# Design review: a minibinder for a Segatella buccae lipocalin-like domain-containing protein

Target sequence: MKRFVFGMLLSAFIVAASAQSPTSPINGKYNCNRYQGFTLPVKETGVKYPSTLTIAVDEGAETASLTIGGLKIGIYELTDVTLKNLRVERDADGYRLRQTAPESLDVPFKGSGLVANMQFALTDCKIALPSRQLTSRLTATFNGNPVYMLFKSKSTETGISNVKTTARGTGIAYDLQGRRVTDSYRGIVIVDGVKRVR

Starting design, 86 residues: SKVRLKNASVKASKPIEYKVTEFTPSEDRKTGDITFKAKIDGEWKETTAKGAKIDLLFNDNPNERKYVALAKDADRTILIFLTVVD

Structure prediction before any mutation:
Amino acid sequence: MKRFVFGMLLSAFIVAASAQSPTSPINGKYNCNRYQGFTLPVKETGVKYPSTLTIAVDEGAETASLTIGGLKIGIYELTDVTLKNLRVERDADGYRLRQTAPESLDVPFKGSGLVANMQFALTDCKIALPSRQLTSRLTATFNGNPVYMLFKSKSTETGISNVKTTARGTGIAYDLQGRRVTDSYRGIVIVDGVKRVR
Amino acid sequence: SKVRLKNASVKASKPIEYKVTEFTPSEDRKTGDITFKAKIDGEWKETTAKGAKIDLLFNDNPNERKYVALAKDADRTILIFLTVVD
């Protein structure tokens, strides 16, 4: 549902969709199915693990962090993992996050004093707009063993992408399709992630 | 029946040296008995974790499998990685 096409009712729906960060259209939490394997390609016919990816864009810097929740080694849960200083790149259909080099991180297990030293290589991360569909590929290497992961955001049910586009700046207005608008534009706009009527 | 332990490593919450000496998985490969020794105050102390939960990490080679287990050694929790050959 395109922002709940209810253009006639858009102002009524703003509150329900405001759970996301107000500054960038790709900010926020993505509930994903995670597929994984020890060889490529990662098969989507196997077990789906619930996982989350949370994107936080650093305003004005064209960088972002990506926080990965729901990772496990076997049945043993890891604390959330954050990859930092990812480059934010715009393309025709949305955005990509790109890692300049794999990150080595000490990742604590939940509920124990144990720490896993892991290397993370983000090989793909694409967020399509306005749908906010995310697809990402991550390789986690632990103890010399790579695990290849594919994340796909779950479809919102009759859901709406309430965020339209890129916003780096402060005060730049966008329409519901994510296009930058001029000061003469009248109608509903998104400014810093907040819907307004102008 | 027993499998041959090709490699093992242990990660522990404290800087204690561990060696895994024996691993016997259950028929359903959901648990196993893991015998390990810890060097405490200069002495090796051996323990068998009976029926430890194990998880298969790698399964595209039926003759070589990798498992992970979480086991207790006294008041310590250890993470054991096992590479075995059937």

The site centers on a target loop running from Ile73 to Tyr76, which meets strands 5, 6 and 7 of the starting binder. The target's Phe109 and Phe142 also touch strand 7, while its Phe38 meets the binder loop after strand 5. Around binder strand 1 and the loop that follows it lie the target's Gly113 and Asn143.

All structures and outcomes here reflect a computer model's view of the interface, not laboratory measurements. Each mutant is built on, and compared with, the best design so far, called the incumbent.

## Strand 5

With Lys53 to Leu, the binder is expected to bind less tightly. Lys53 rests against the target's Ile75 and forms a backbone hydrogen bond to Tyr76. Leucine could in principle do both, yet the model cannot place this mutant reliably, so the cause is unclear. Lysine stays.

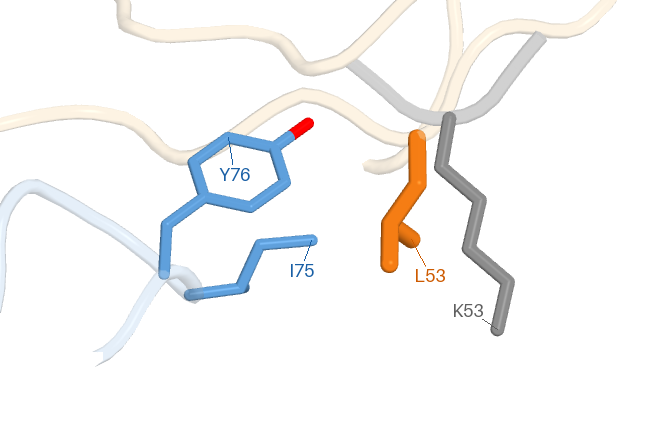
Binder Lys53 to Leu beside target Ile75 and Tyr76, with the old side chain gray, the new one orange and target residues blue. Dashes in these pictures mark polar contacts in a single prediction; the text goes by what most predictions agree on, which may be fewer bonds.

Following Asp55 to Ile, the complex shows impaired predicted binding. Asp55 touches the target's Gly74 and Ile75 and hydrogen-bonds to the Ile75 backbone. The mutant has no dependable pose, perhaps because a hydrocarbon side chain cannot supply that bond. The starting design remains the incumbent.

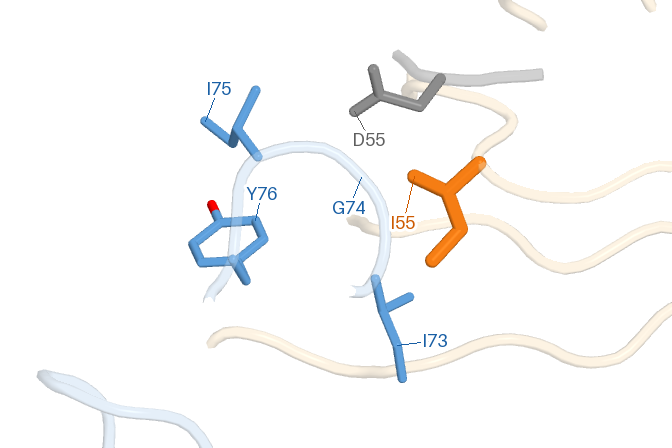
Binder Asp55 to Ile beside target residues Ile73 to Tyr76.

## Strands 1 and 7

The complex between the target and the Lys11 to Ile mutant is predicted to bind more tightly than the incumbent. Lysine only grazes the target's Leu114, Val115 and Asn143, whereas isoleucine packs against Ala116. A branched, nonpolar residue suits a strand and probably fits this greasy surface better than a charge does.

Elsewhere, binder Asn59 and Lys66 replace Phe58 against the target's Phe38. Binder Ser9 gains packing on Asn143, while Lys66 loses its hydrogen bond to Asn145. Ile11 is carried forward.

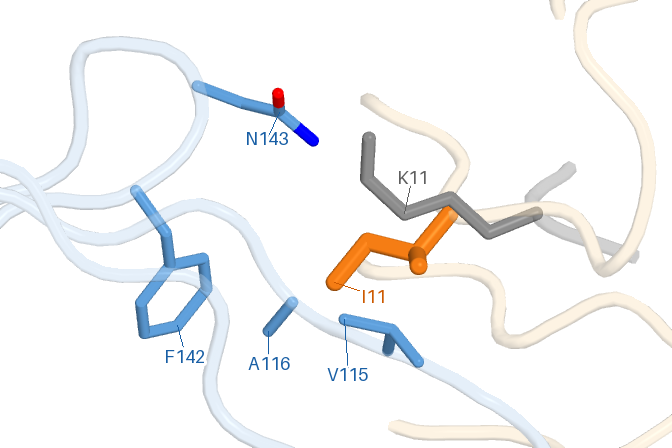
Binder Lys11 to Ile near target Val115, Ala116, Phe142 and Asn143.

With Thr77 to Phe and Leu79 to Ser together, the binder is expected to bind far less tightly. In the incumbent, Thr77 touches the target's Leu114, and Leu79 lies against Tyr76 and Phe109. No credible pose emerges for the mutant. Phenylalanine may crowd its neighbors, or serine may leave the aromatic rings uncovered, but this pairing cannot separate the two. Both mutations are dropped.

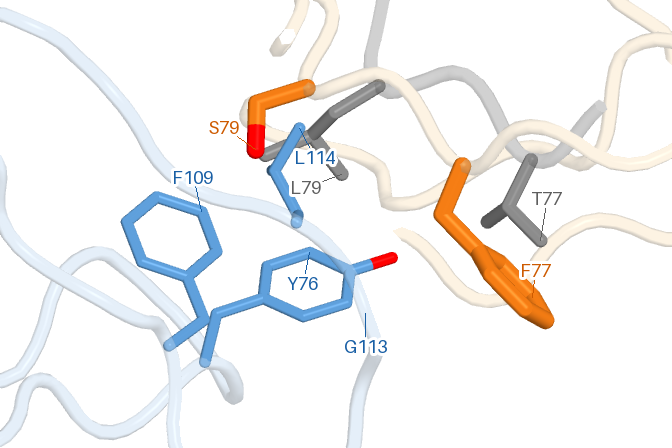
Binder Thr77 to Phe and Leu79 to Ser near target Tyr76, Phe109, Gly113 and Leu114.

## Positions 13 and 55

Following Ser13 to Thr and Asp55 to Glu, the modelled complex shows improved binding. Ser13 only brushes the target's Leu114, while threonine, with its extra methyl group, packs on both Gly113 and Leu114. Asp55 at this stage offers just its hydrogen bond to the Ile75 backbone. The longer glutamate keeps that bond and adds packing on Gly74 and Ile75.

Binder Asp60 also gains a hydrogen bond to the backbone of target Thr39. Either mutation could account for the gain, and both enter the incumbent.

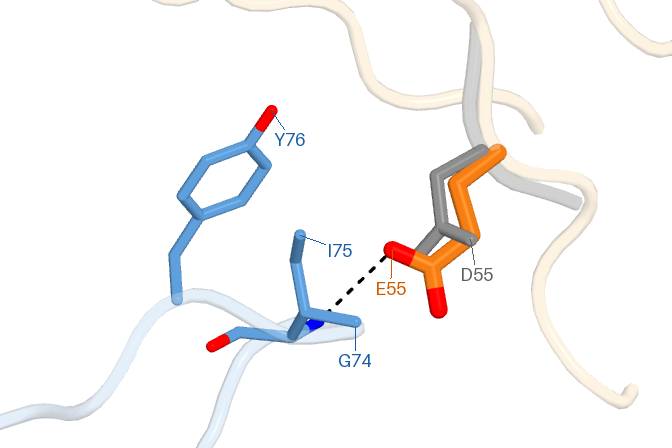
Binder Asp55 to Glu beside target Gly74, Ile75 and Tyr76.

The complex with the Glu55 to Arg mutant is predicted to bind far less tightly than the incumbent. Arginine still touches the target's Ile75 but loses the backbone hydrogen bond and the Gly74 contact. Binder Leu57, Asn59 and Asp60 also lose packing on Ile73, Phe38 and Gly37, respectively. A plausible reading is that this position needs a hydrogen-bond acceptor, and arginine's side chain is a donor. Glu55 stays.

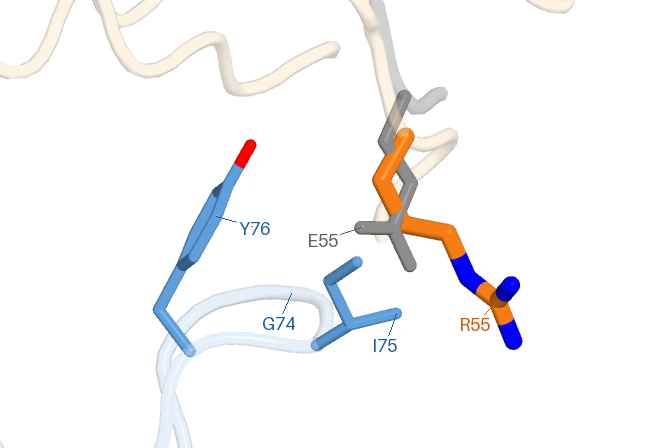
Binder Glu55 to Arg beside target Gly74, Ile75 and Tyr76.

## Around the target's Tyr76 and Thr39

With Leu70 to Met, the binder is expected to bind about as tightly as before. Both side chains lie against the target's Tyr76, and their similar size and nonpolar character seem to make them interchangeable. The incumbent keeps leucine.

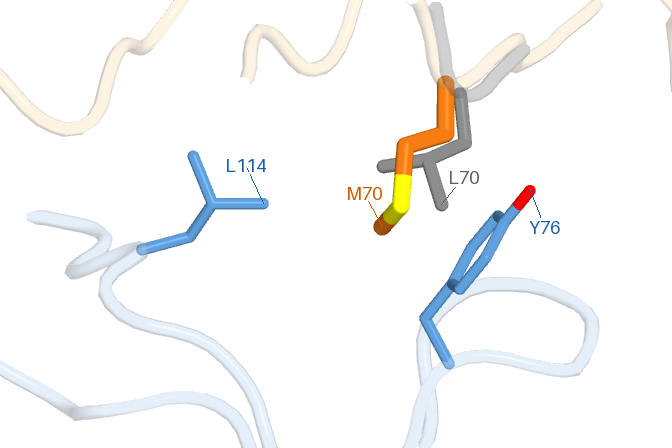
Binder Leu70 to Met near target Tyr76 and Leu114.

Following Asp60 to Arg, the complex shows severely impaired predicted binding. Asp60 packs on the target's Gly37 and Thr39 and hydrogen-bonds to Thr39 and to the backbone at Phe38 and Thr39. Arginine merely skims Thr39. Binder Phe58 picks up Phe38, but Asn59 loses it and Leu57 loses Ile73. The long, positive side chain probably cannot take over the compact carboxylate's hydrogen bonds. Asp60 is retained.

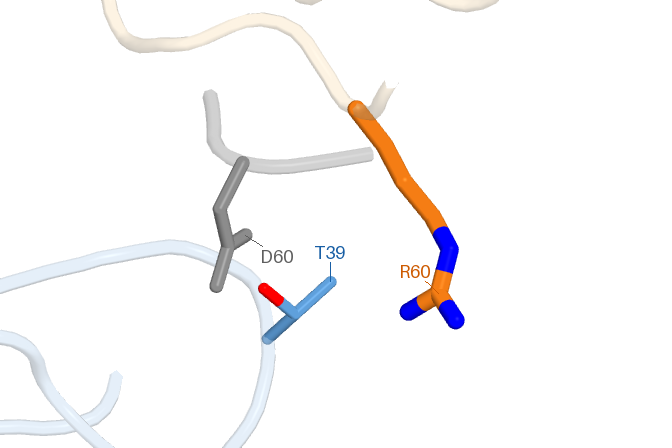
Binder Asp60 to Arg near target Thr39, with the old binder laid onto the new pose.

The complex with the Leu70 to Tyr mutant is computed to bind about as tightly as the incumbent. Tyrosine maintains the packing on the target's Tyr76, and binder Leu79 gains a contact with Leu114. There appears to be room for a ring here but little reward for it, so Leu70 remains.

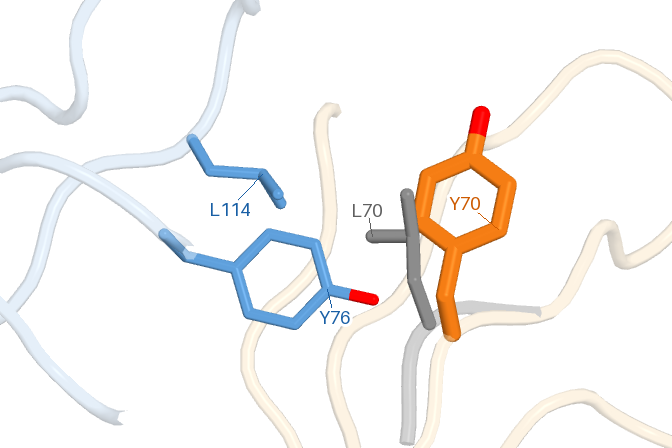
Binder Leu70 to Tyr near target Tyr76 and Leu114.

With Glu55 to Gln, the binder's expected affinity is essentially unchanged. Glutamine preserves the packing and backbone hydrogen bond at the target's Ile75, and trades the Gly74 contact for a hydrogen bond to Tyr76. Taken with the earlier isoleucine and arginine mutants, this suggests that an accepting oxygen matters more than a negative charge. The incumbent keeps Glu55.

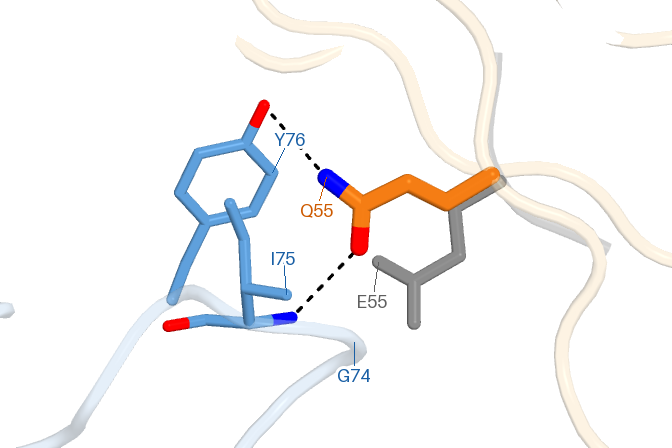
Binder Glu55 to Gln beside target Gly74, Ile75 and Tyr76.

## Strands 6 and 7 at the aromatic patch

Following Leu79 to Glu, predicted binding falls sharply. Leucine covers the target's Tyr76 and Phe109, and with glutamate the model finds no trustworthy arrangement. Burying a carboxylate against those rings would likely cost it water without offering a charged partner. The mutation is discarded.

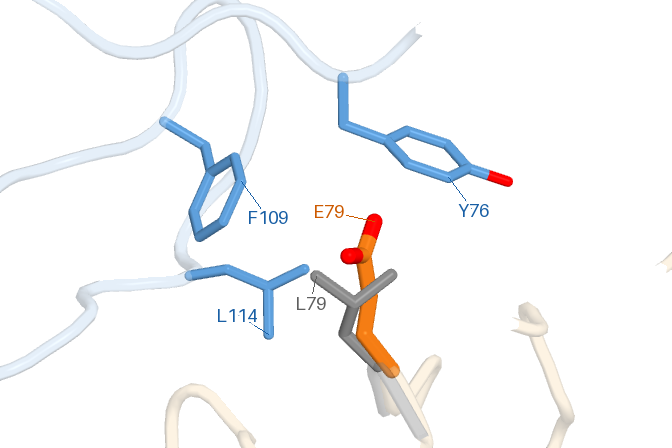
Binder Leu79 to Glu near target Tyr76, Phe109 and Leu114, with the mutant laid onto the earlier design's pose.

The complex with the Val68 to Trp mutant is predicted to bind much less tightly than the incumbent. Valine sits against the target's Tyr76, while the mutant cannot be positioned with any certainty. Tryptophan is also hydrophobic, so its bulk is the likelier problem. Val68 stays.

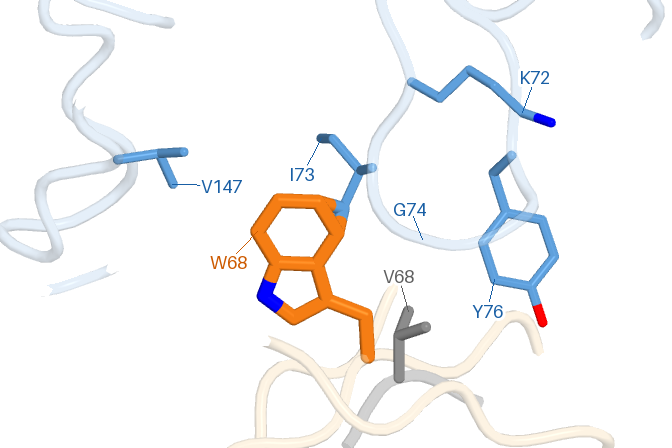
Binder Val68 to Trp near target Lys72, Ile73, Gly74, Tyr76 and Val147.

With Leu79 to Asn, the binder is expected to bind far less tightly. No reliable pose replaces the one in which leucine meets the target's Tyr76 and Phe109. Asparagine is neutral and close to leucine in size, so charge alone is unlikely to explain the glutamate result. Polarity is the common thread, and it may apply to the earlier serine too. Leu79 is kept.

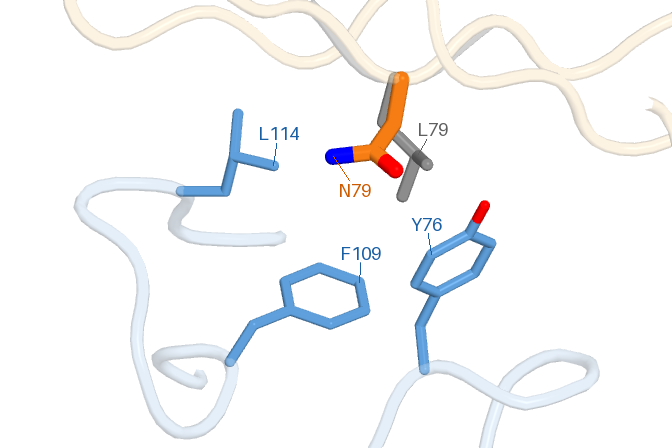
Binder Leu79 to Asn near target Tyr76, Phe109 and Leu114, with the mutant laid onto the earlier design's pose.

## Strand 1 and the loop after strand 5

Following Ile11 to Glu, the modelled complex shows greatly impaired binding. In the incumbent, Ile11 nestles among the target's Phe109, Leu114, Ala116 and Phe142, of which glutamate retains only Phe142. Binder Glu55 loses its hydrogen bond to Ile75 and Asp60 leaves Gly37. New contacts from Leu57, Phe58 and the Leu70 backbone do not compensate.

Both lysine and glutamate fare worse than isoleucine here, which points to a pocket that prefers a nonpolar occupant to either charge. Ile11 stays.

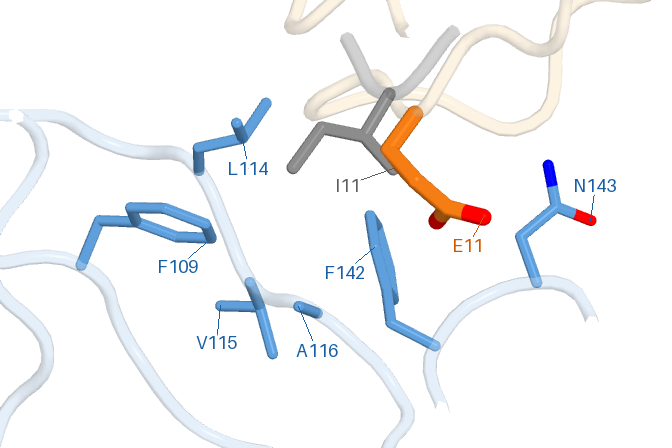
Binder Ile11 to Glu near target Phe109, Leu114, Val115, Ala116, Phe142 and Asn143.

The complex with the Phe58 to Pro mutant is predicted to bind more tightly than the incumbent. Phenylalanine touches the target's Gly46, whereas proline packs on Val47. Binder Ser9 gains packing on Phe142 and a hydrogen bond to Asn145, and Phe81 reaches Phe38. Meanwhile, Leu57 leaves Ile73, and Asp60 loses both its Gly37 contact and its bond to the Phe38 backbone.

Proline may stiffen the loop in a useful shape, though such mixed contact changes do not establish the cause. Pro58 is carried forward.

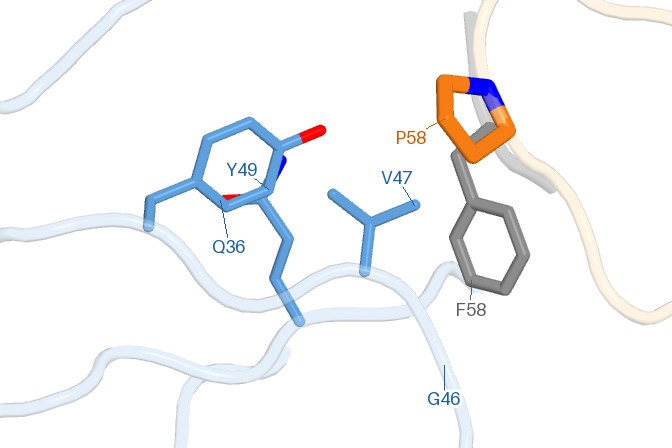
Binder Phe58 to Pro near target Gln36, Gly46, Val47 and Tyr49.

## The whole interface

The best design overall combines Lys11 to Ile, Ser13 to Thr, Asp55 to Glu and Phe58 to Pro. Its interface is modelled with confidence, and its predicted binding is far better than the starting design's.

Final design: SKVRLKNASVIATKPIEYKVTEFTPSEDRKTGDITFKAKIDGEWKETTAKGAKIELLPNDNPNERKYVALAKDADRTILIFLTVVD

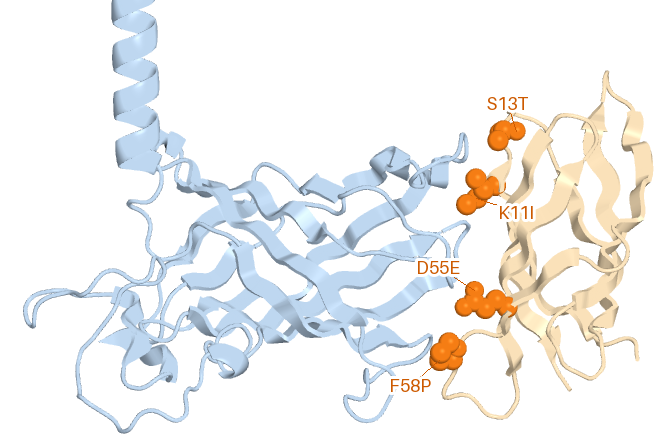
The final complex, with the target pale blue, the binder pale orange and side chains that differ from the start shown as orange spheres.

The predictions favor a nonpolar core. Binder position 11 suits isoleucine, set among the target's Phe109, Leu114, Ala116 and Phe142, and position 79 suits leucine against Tyr76 and Phe109. Beside Tyr76, position 68 prefers compact valine to tryptophan, while position 70 accepts leucine, methionine or tyrosine.

Around that core, they favor a hydrogen-bond acceptor at position 55 for the target's Ile75 backbone, with glutamate and glutamine serving about equally. Proline is preferred to phenylalanine at 58, near Val47. Thr13 fits against Gly113 and Leu114, although it is tested only alongside Glu55. Lys53 and Asp60 each outperform the one replacement tried, but neither is a prominent contact in the final model.

The predictions argue against a charge at 11, a polar residue at 79, great bulk at 68, isoleucine at 55, and arginine at 55 or 60.